An antibody Fv against ribosomal protein uS9

The site on small ribosomal subunit protein uS9 poses a mixed chemical problem. Helical isoleucine and leucine side chains lie among arginines and acidic residues, so a binder has to cover nonpolar surface without stranding the neighbouring charges away from water or a partner.

The target sequence: MTHAKVIDGRYYGTGKRKNAIARVFLSSGAGNVTVNGRTFDNYFPREILRIIAMQPFAALGKENQFDVEVNVRGGGVSSQAEAVRHGIARALVRLDEHNKPTLKRAGYLTRDARKKERKKPGQPGARKKFQYSKR

The starting Fv: VH: QVQLVQSGAEVKKPGSSVKVSCKASGGNFRDFIFSWVRQAPGQGLEYLGWILHHYRAFKYNEKFKGRVTITADKSTSTAYMELSSLRSEDTAVYYCARTNIADDEDEYDYYWGQGTMVTVSS VL: DVVMTQSPLSLPVTLGQPASISCRSSQSLLDSNGTAYLYWFQQRPGQSPRRLIYKGSNRYSGVPDRFSGSGSGTDFTLKISRVEAEDVGVYYCMQDKRLPLTFGQGTKLEIK

Predicted complex (target, then binder):
Amino acid sequence: MTHAKVIDGRYYGTGKRKNAIARVFLSSGAGNVTVNGRTFDNYFPREILRIIAMQPFAALGKENQFDVEVNVRGGGVSSQAEAVRHGIARALVRLDEHNKPTLKRAGYLTRDARKKERKKPGQPGARKKFQYSKR
Amino acid sequence: QVQLVQSGAEVKKPGSSVKVSCKASGGNFRDFIFSWVRQAPGQGLEYLGWILHHYRAFKYNEKFKGRVTITADKSTSTAYMELSSLRSEDTAVYYCARTNIADDEDEYDYYWGQGTMVTVSS
Amino acid sequence: DVVMTQSPLSLPVTLGQPASISCRSSQSLLDSNGTAYLYWFQQRPGQSPRRLIYKGSNRYSGVPDRFSGSGSGTDFTLKISRVEAEDVGVYYCMQDKRLPLTFGQGTKLEIK
């Protein structure tokens, strides 16, 4: 599989969730995050959204080790936070392939292309997921 | 139709622990954010913490860090709050509240459980 | 923590008259799009809190139109255009922009 290459000394990842698309650029740093030229807390004012976006770092124990630049478009703000999470996860795999098992197991490398169907009486994807998520 | 049903009232001694459950019906558990809030007799509402189980996201109010643990079980659609090292000032009604991570109108839907009275007395 | 301050804390009102409850936050609750992360809940005597208003001004389904929310930034108001007997209880504002979630002290509405 071909991963996105390092661009301008940074690791690139594209994330998607519903109509939201996030272009994520990672570099070594102190944990500074910008989104569409704005500070992280200015762009995602609900703290829960910032927590979700940063989950790939938390899963790897790498909080505050990277500067993150994000260009995000489309969808609602919650979908954008999930798209950012997806893009960060993909950039982290490009940085180090050893990150992939942890991020895949957490579900941060999968994209849900369908529109949200929150009121569907369908199954949450929970139980026997392990058969697919092992690889 | 969302319903939140909590476990029954408990009487506890100082120094012990309590675990309160909150079973949600309706909706998609994957998207549920469960928050725990308490209310001492005659007092206002005080936040304990939240969990978004599917996303492995949670955070506790710093005031209760070290004493509160919030978990969830997707197979039963149930959230749990455990408070340890109980003191008399922990006597309160404990509520679960649920909202969603979704970015539609459900994102702002707060539903409350019926509350669980926890009495701490020697 | 975002401090939420309500006034008045006690609000005796004559049936049929208007009531107004103020909520002030120590930080702006707006995002860059003007969305307010401010909620109002009603707690009738002996009951759990019940949702009234989201995003500062939007009534939840089933909430009577005599309830309205307004305000921006750090100053928000809940109004009841004509108080009814069933409106007795404690009203709380809450913010969910920052963690922890924080509530105002509550305003006890009573019929005098």

Every structure and every change in binding described here comes from computer prediction, with nothing measured at the bench. Numbering is sequential along each chain. Binder residues are marked VH or VL, and unmarked residues belong to the target.

In the starting model, VH Ile33 and VH Trp50 rest against Ile48, VH Ile101 meets Ile52, and VH Tyr55 hydrogen bonds to Glu82. VH Lys59 pairs with Glu47, while the VL loops gather around Pro45 and Arg46. This design begins as the running best.

The first mutant combines VH D106L with VL T35N and R98K, and predicted binding is essentially unchanged. VH Leu106 gives up a salt bridge to Lys119, VL Lys98 gives up one to Asp41, and VL position 35 has no steady partner either way. The Fv shifts and VH Arg30 pairs with Glu82, which may compensate. The substitutions are not kept.

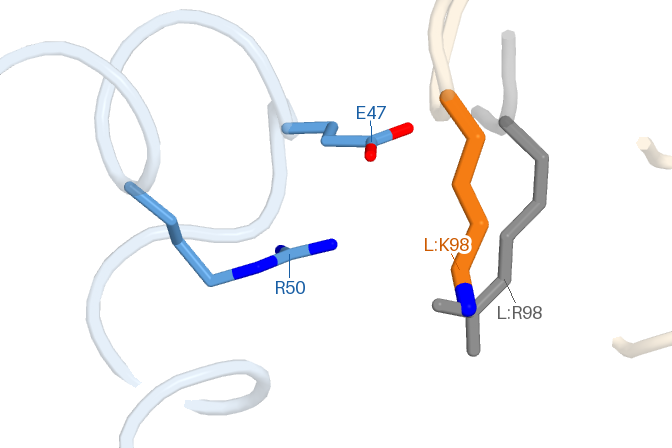
VL R98K near Glu47 and Arg50, with the old binder laid onto the new pose, the old side chain gray, the new one orange and target residues blue. The close-ups each come from a single predicted structure, whose polar contacts are dashed; the text goes by what most predictions agree on, which may be fewer bonds.

Pairing VH G27P with VL Y37G gives a predicted loss. VL Tyr37 in CDR-L1 lies against Pro45 and Arg46, whereas VH Gly27 makes no lasting contact. The mutant cannot be placed reliably, so its contacts are unknown. Removing the ring could be costly, but so could forcing proline into CDR-H1.

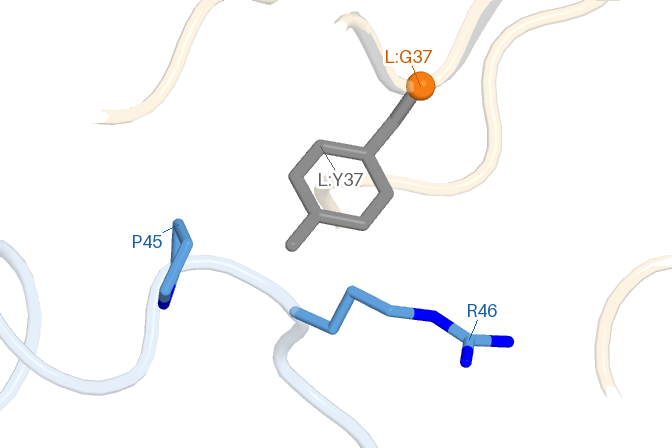
VL Y37G, laid onto the earlier pose, beside Pro45 and Arg46.

With VH D31E, A102S and D103T, expected affinity stays about level, and the starting design remains the running best. VH Asp103 in CDR-H3 hydrogen bonds to the backbone and side chain of Ser79, while threonine only grazes Val77 and Ser78. VH position 102 still brushes Ser78, and VH position 31 stays unengaged. The Ser79 bonds seem dispensable in this setting.

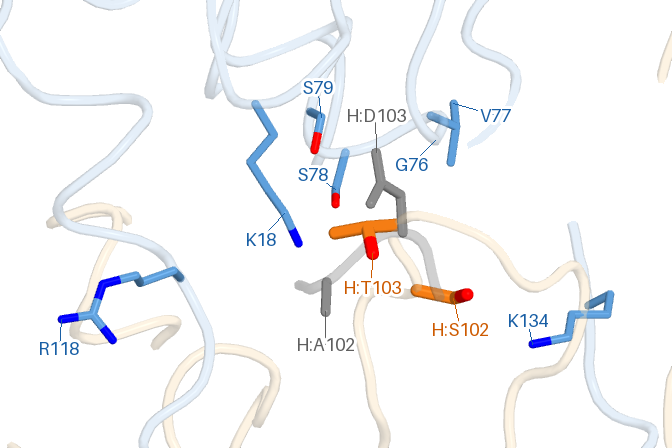
VH D103T and A102S with target residues including Gly76, Val77, Ser78 and Ser79.

VH I101D together with VL Y37D and R98K is expected to reduce affinity. No trustworthy pose emerges. Both aspartates replace side chains that lie against the target, VH Ile101 at Ile52 and VL Tyr37 at Pro45 and Arg46. Burying a carboxylate against nonpolar surface is expensive, which is a plausible cause, though no substitution is isolated.

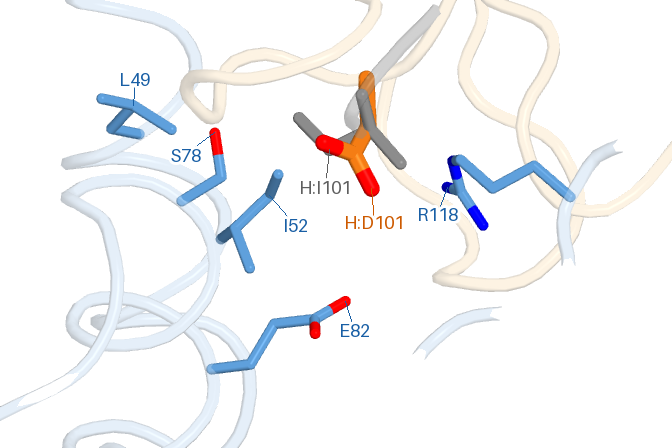
VH I101D, laid onto the earlier pose, near Leu49, Ile52, Ser78 and Glu82.

VL Y37R alone brings a predicted gain and becomes the running best. The arginine leaves Pro45 but still lies along Arg46, despite their like charges. As the Fv moves, VH Tyr55 reaches Ile52, VH Ile101 reaches Leu49, and VH Asn100 makes a backbone hydrogen bond to Arg46. Meanwhile VL Ser32 loses its hydrogen bond to Arg38, and VL Asp96 its salt bridge to Arg46. The benefit probably comes from this reseating, since the local charges hardly explain it.

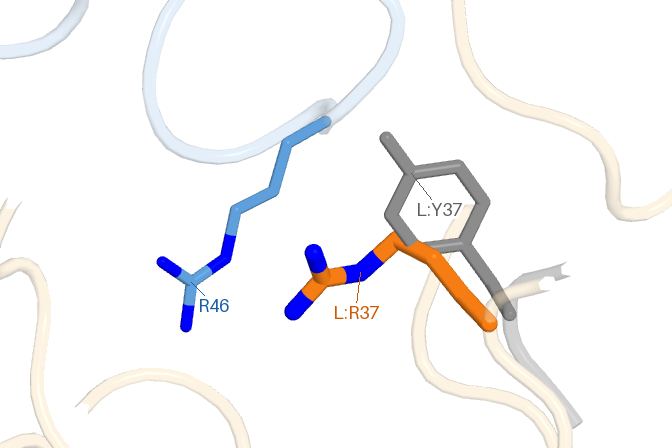
VL Y37R beside Arg46, with the old binder laid onto the new pose.

The mutant carrying VH Y55F and VL D31L is expected to enhance affinity, and both substitutions go forward. Without its hydroxyl, VH Phe55 in CDR-H2 cannot hydrogen bond to Glu82, but it sits against Ile52, Ser78 and Glu82, and its backbone bond moves from Gln55 to Arg85. VL Leu31 keeps the contact with Pro45, whose nonpolar ring may prefer leucine to aspartate. VH Glu107 also settles against Arg46, while VL Arg98 parts from Asp41. Either substitution could be responsible.

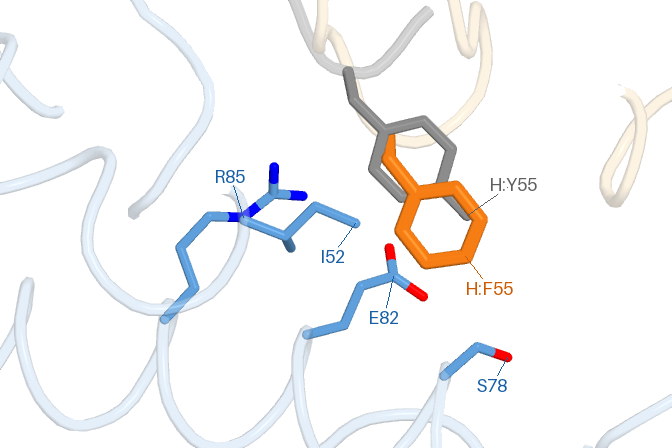
VH Y55F among Ile52, Ser78, Glu82 and Arg85.

VH E107F with VL S61H produces a large predicted loss. VH Glu107 in CDR-H3 lies against Arg46 and forms a salt bridge with it, whereas phenylalanine finds no stable partner. VL position 61 is off the interface before and after, so the broken charge pair is the likelier cause.

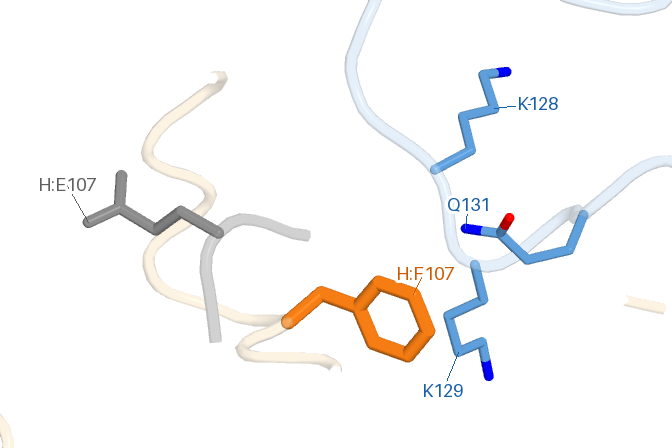
VH E107F with Lys128, Lys129 and Gln131, the old binder laid onto the new pose.

For VH W50M and D103F, the result is a predicted loss. VH Met50 still touches Ile48, and VH Phe103 touches Val77 as the aspartate does in the running best, so the contacts do not explain it. A flexible methionine may simply cover Ile48 less well than a broad, rigid indole.

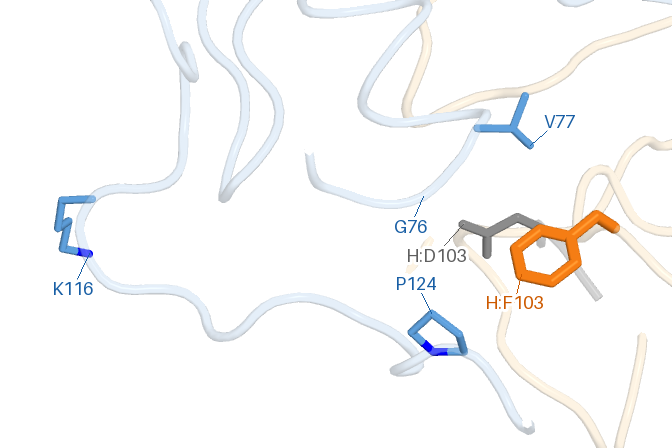
VH D103F with Gly76, Val77, Lys116 and Pro124.

VL R98K on its own makes no appreciable difference to predicted binding and is not adopted. In the running best, this CDR-L3 arginine only skims Glu47, and lysine does the same. With the charge preserved and so little contact, there is probably little to disturb.

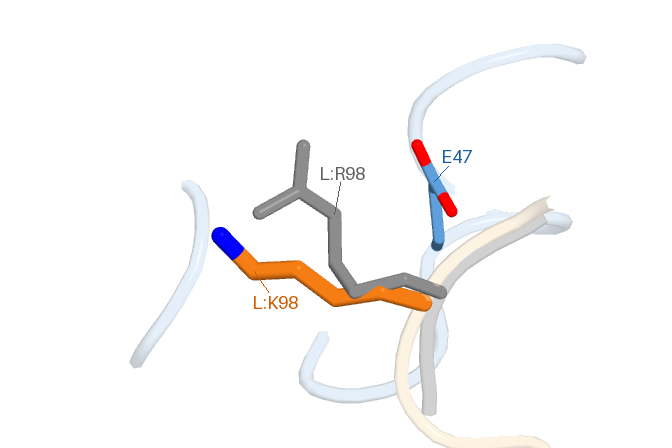
VL R98K next to Glu47.

Combining VH F55Y and E107P is expected to reduce affinity sharply. The complex is too uncertain for new contacts to be read. Tyrosine adds a hydroxyl to the ring beside Glu82, while proline removes the carboxylate that pairs with Arg46 and constrains CDR-H3. Another large loss on replacing VH Glu107 casts suspicion on that change, although neither mutant tests it alone.

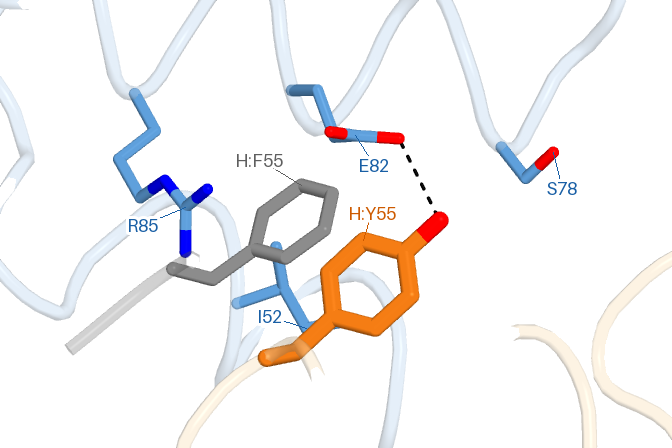
VH F55Y with Ile52, Ser78, Glu82 and Arg85.

The single substitution VH D109G leads to a predicted loss. Neither aspartate nor glycine holds a target contact, so there is no direct explanation at the interface. The pose does move, and glycine near the base of CDR-H3 might loosen the loop that presents VH Ile101 and VH Glu107.

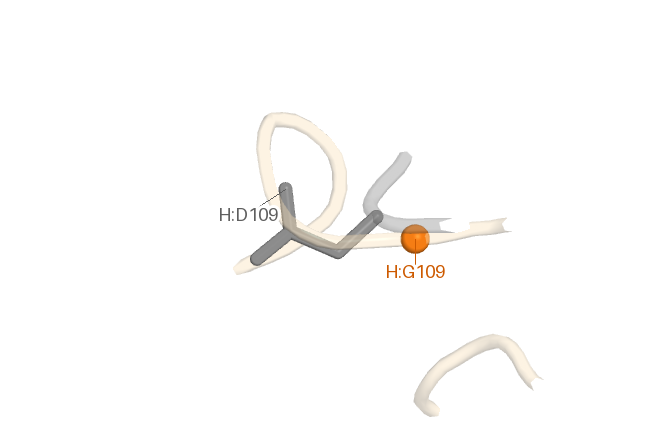
VH D109G, with the old binder laid onto the new pose and no target residue near enough to draw.

VH L52Q and I101F, joined by VL S32L, yield a predicted gain and form the new running best. VH Ile101 touches Ile48, Leu49 and Ser78, and phenylalanine keeps these while extending to Ile52 and Glu82. VL Ser32 only grazes Asp41, Asn42 and Pro45, whereas leucine rests against Arg38 and Tyr43. VH Gln52 stays on Ile48, as the leucine did. Fuller nonpolar coverage by the two larger side chains is a reasonable reading.

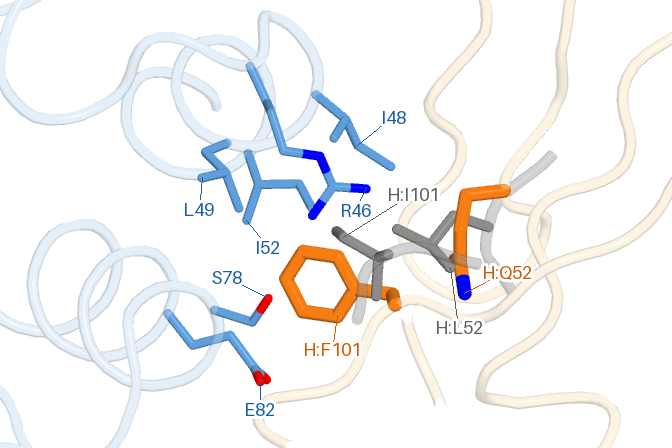
VH I101F and L52Q with Arg46, Ile48, Leu49, Ile52, Ser78 and Glu82.

Made alone in this background, VH F55Y is expected to enhance affinity, and it is kept. The ring stays against Ile52 and Glu82, and the backbone bond to Gln55 holds. Contact with Arg85 goes, but the hydrogen bond to Glu82 returns and probably supplies the advantage. In hindsight, the earlier gain with VH Y55F may owe more to VL D31L, or the preferred ring may depend on the pose. The result also strengthens the case against VH E107P.

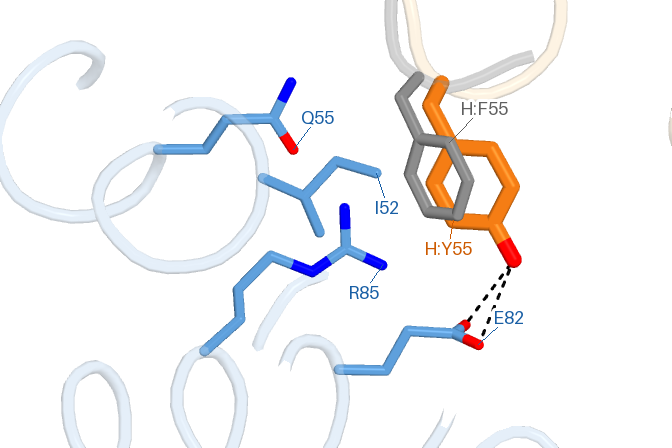
VH F55Y with Ile52, Gln55, Glu82 and Arg85.

The double reversion VH F101I and VL L32S causes a large predicted loss. VH Ile101 keeps Ile48 and Leu49 and adds a backbone bond to Arg46, but no longer covers Ile52 or Ser78. VL Ser32 trades the packing against Arg38 and Tyr43 for a hydrogen bond to Arg38. Since VH Gln52 is still present, the phenylalanine, the leucine or both appear to matter, though their shares cannot be separated.

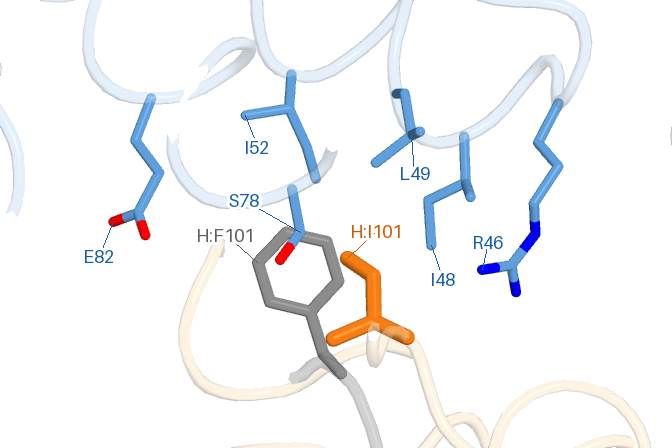
VH F101I with Arg46, Ile48, Leu49, Ile52, Ser78 and Glu82.

The best design overall carries VH L52Q and I101F and VL D31L, S32L and Y37R, with VH Tyr55 restored. It shows a large predicted gain over the start, and its interface is modelled with confidence.

Its sequence: VH: QVQLVQSGAEVKKPGSSVKVSCKASGGNFRDFIFSWVRQAPGQGLEYLGWIQHHYRAFKYNEKFKGRVTITADKSTSTAYMELSSLRSEDTAVYYCARTNFADDEDEYDYYWGQGTMVTVSS VL: DVVMTQSPLSLPVTLGQPASISCRSSQSLLLLNGTARLYWFQQRPGQSPRRLIYKGSNRYSGVPDRFSGSGSGTDFTLKISRVEAEDVGVYYCMQDKRLPLTFGQGTKLEIK

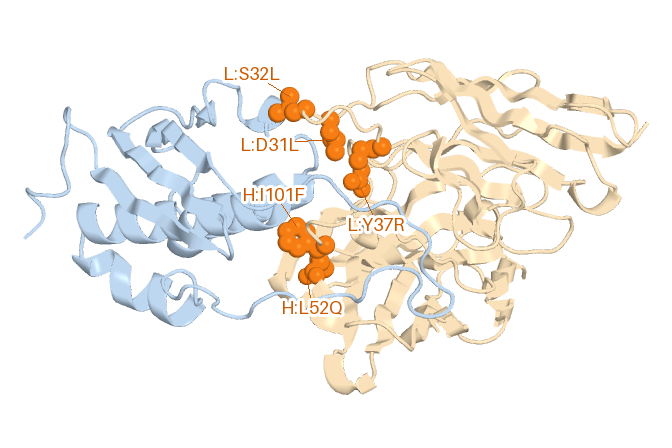
The whole final complex, with the target pale blue, the binder pale orange and side chains that differ from the start as orange spheres.

Against this target, the predictions favor an aromatic centre over Ile48, Leu49 and Ile52. VH Phe101 spans that patch, VH Trp50 and VH Ile33 help cover Ile48, and VH Tyr55 offers a ring to Ile52 and a hydroxyl to Glu82. Around the centre, the favored design has an acid at VH 107 for Arg46, a lysine at VH 59 for Glu47 and a leucine at VL 32 against Arg38 and Tyr43. Arginine is preferred to tyrosine at VL 37, apparently through the pose it allows. Of these choices, only VH Tyr55 and VL Arg37 are isolated by single substitutions, and VH Ile33 and VH Lys59 are never varied.

The predictions disfavor glycine at VH 109, even without a direct contact there. They also disfavor combinations that remove VH Glu107 or VH Trp50, shrink or charge VH 101, or put glycine or aspartate at VL 37. The outlying salt bridges to Asp41 and Lys119 appear more negotiable than the nonpolar centre and the pairing with Arg46.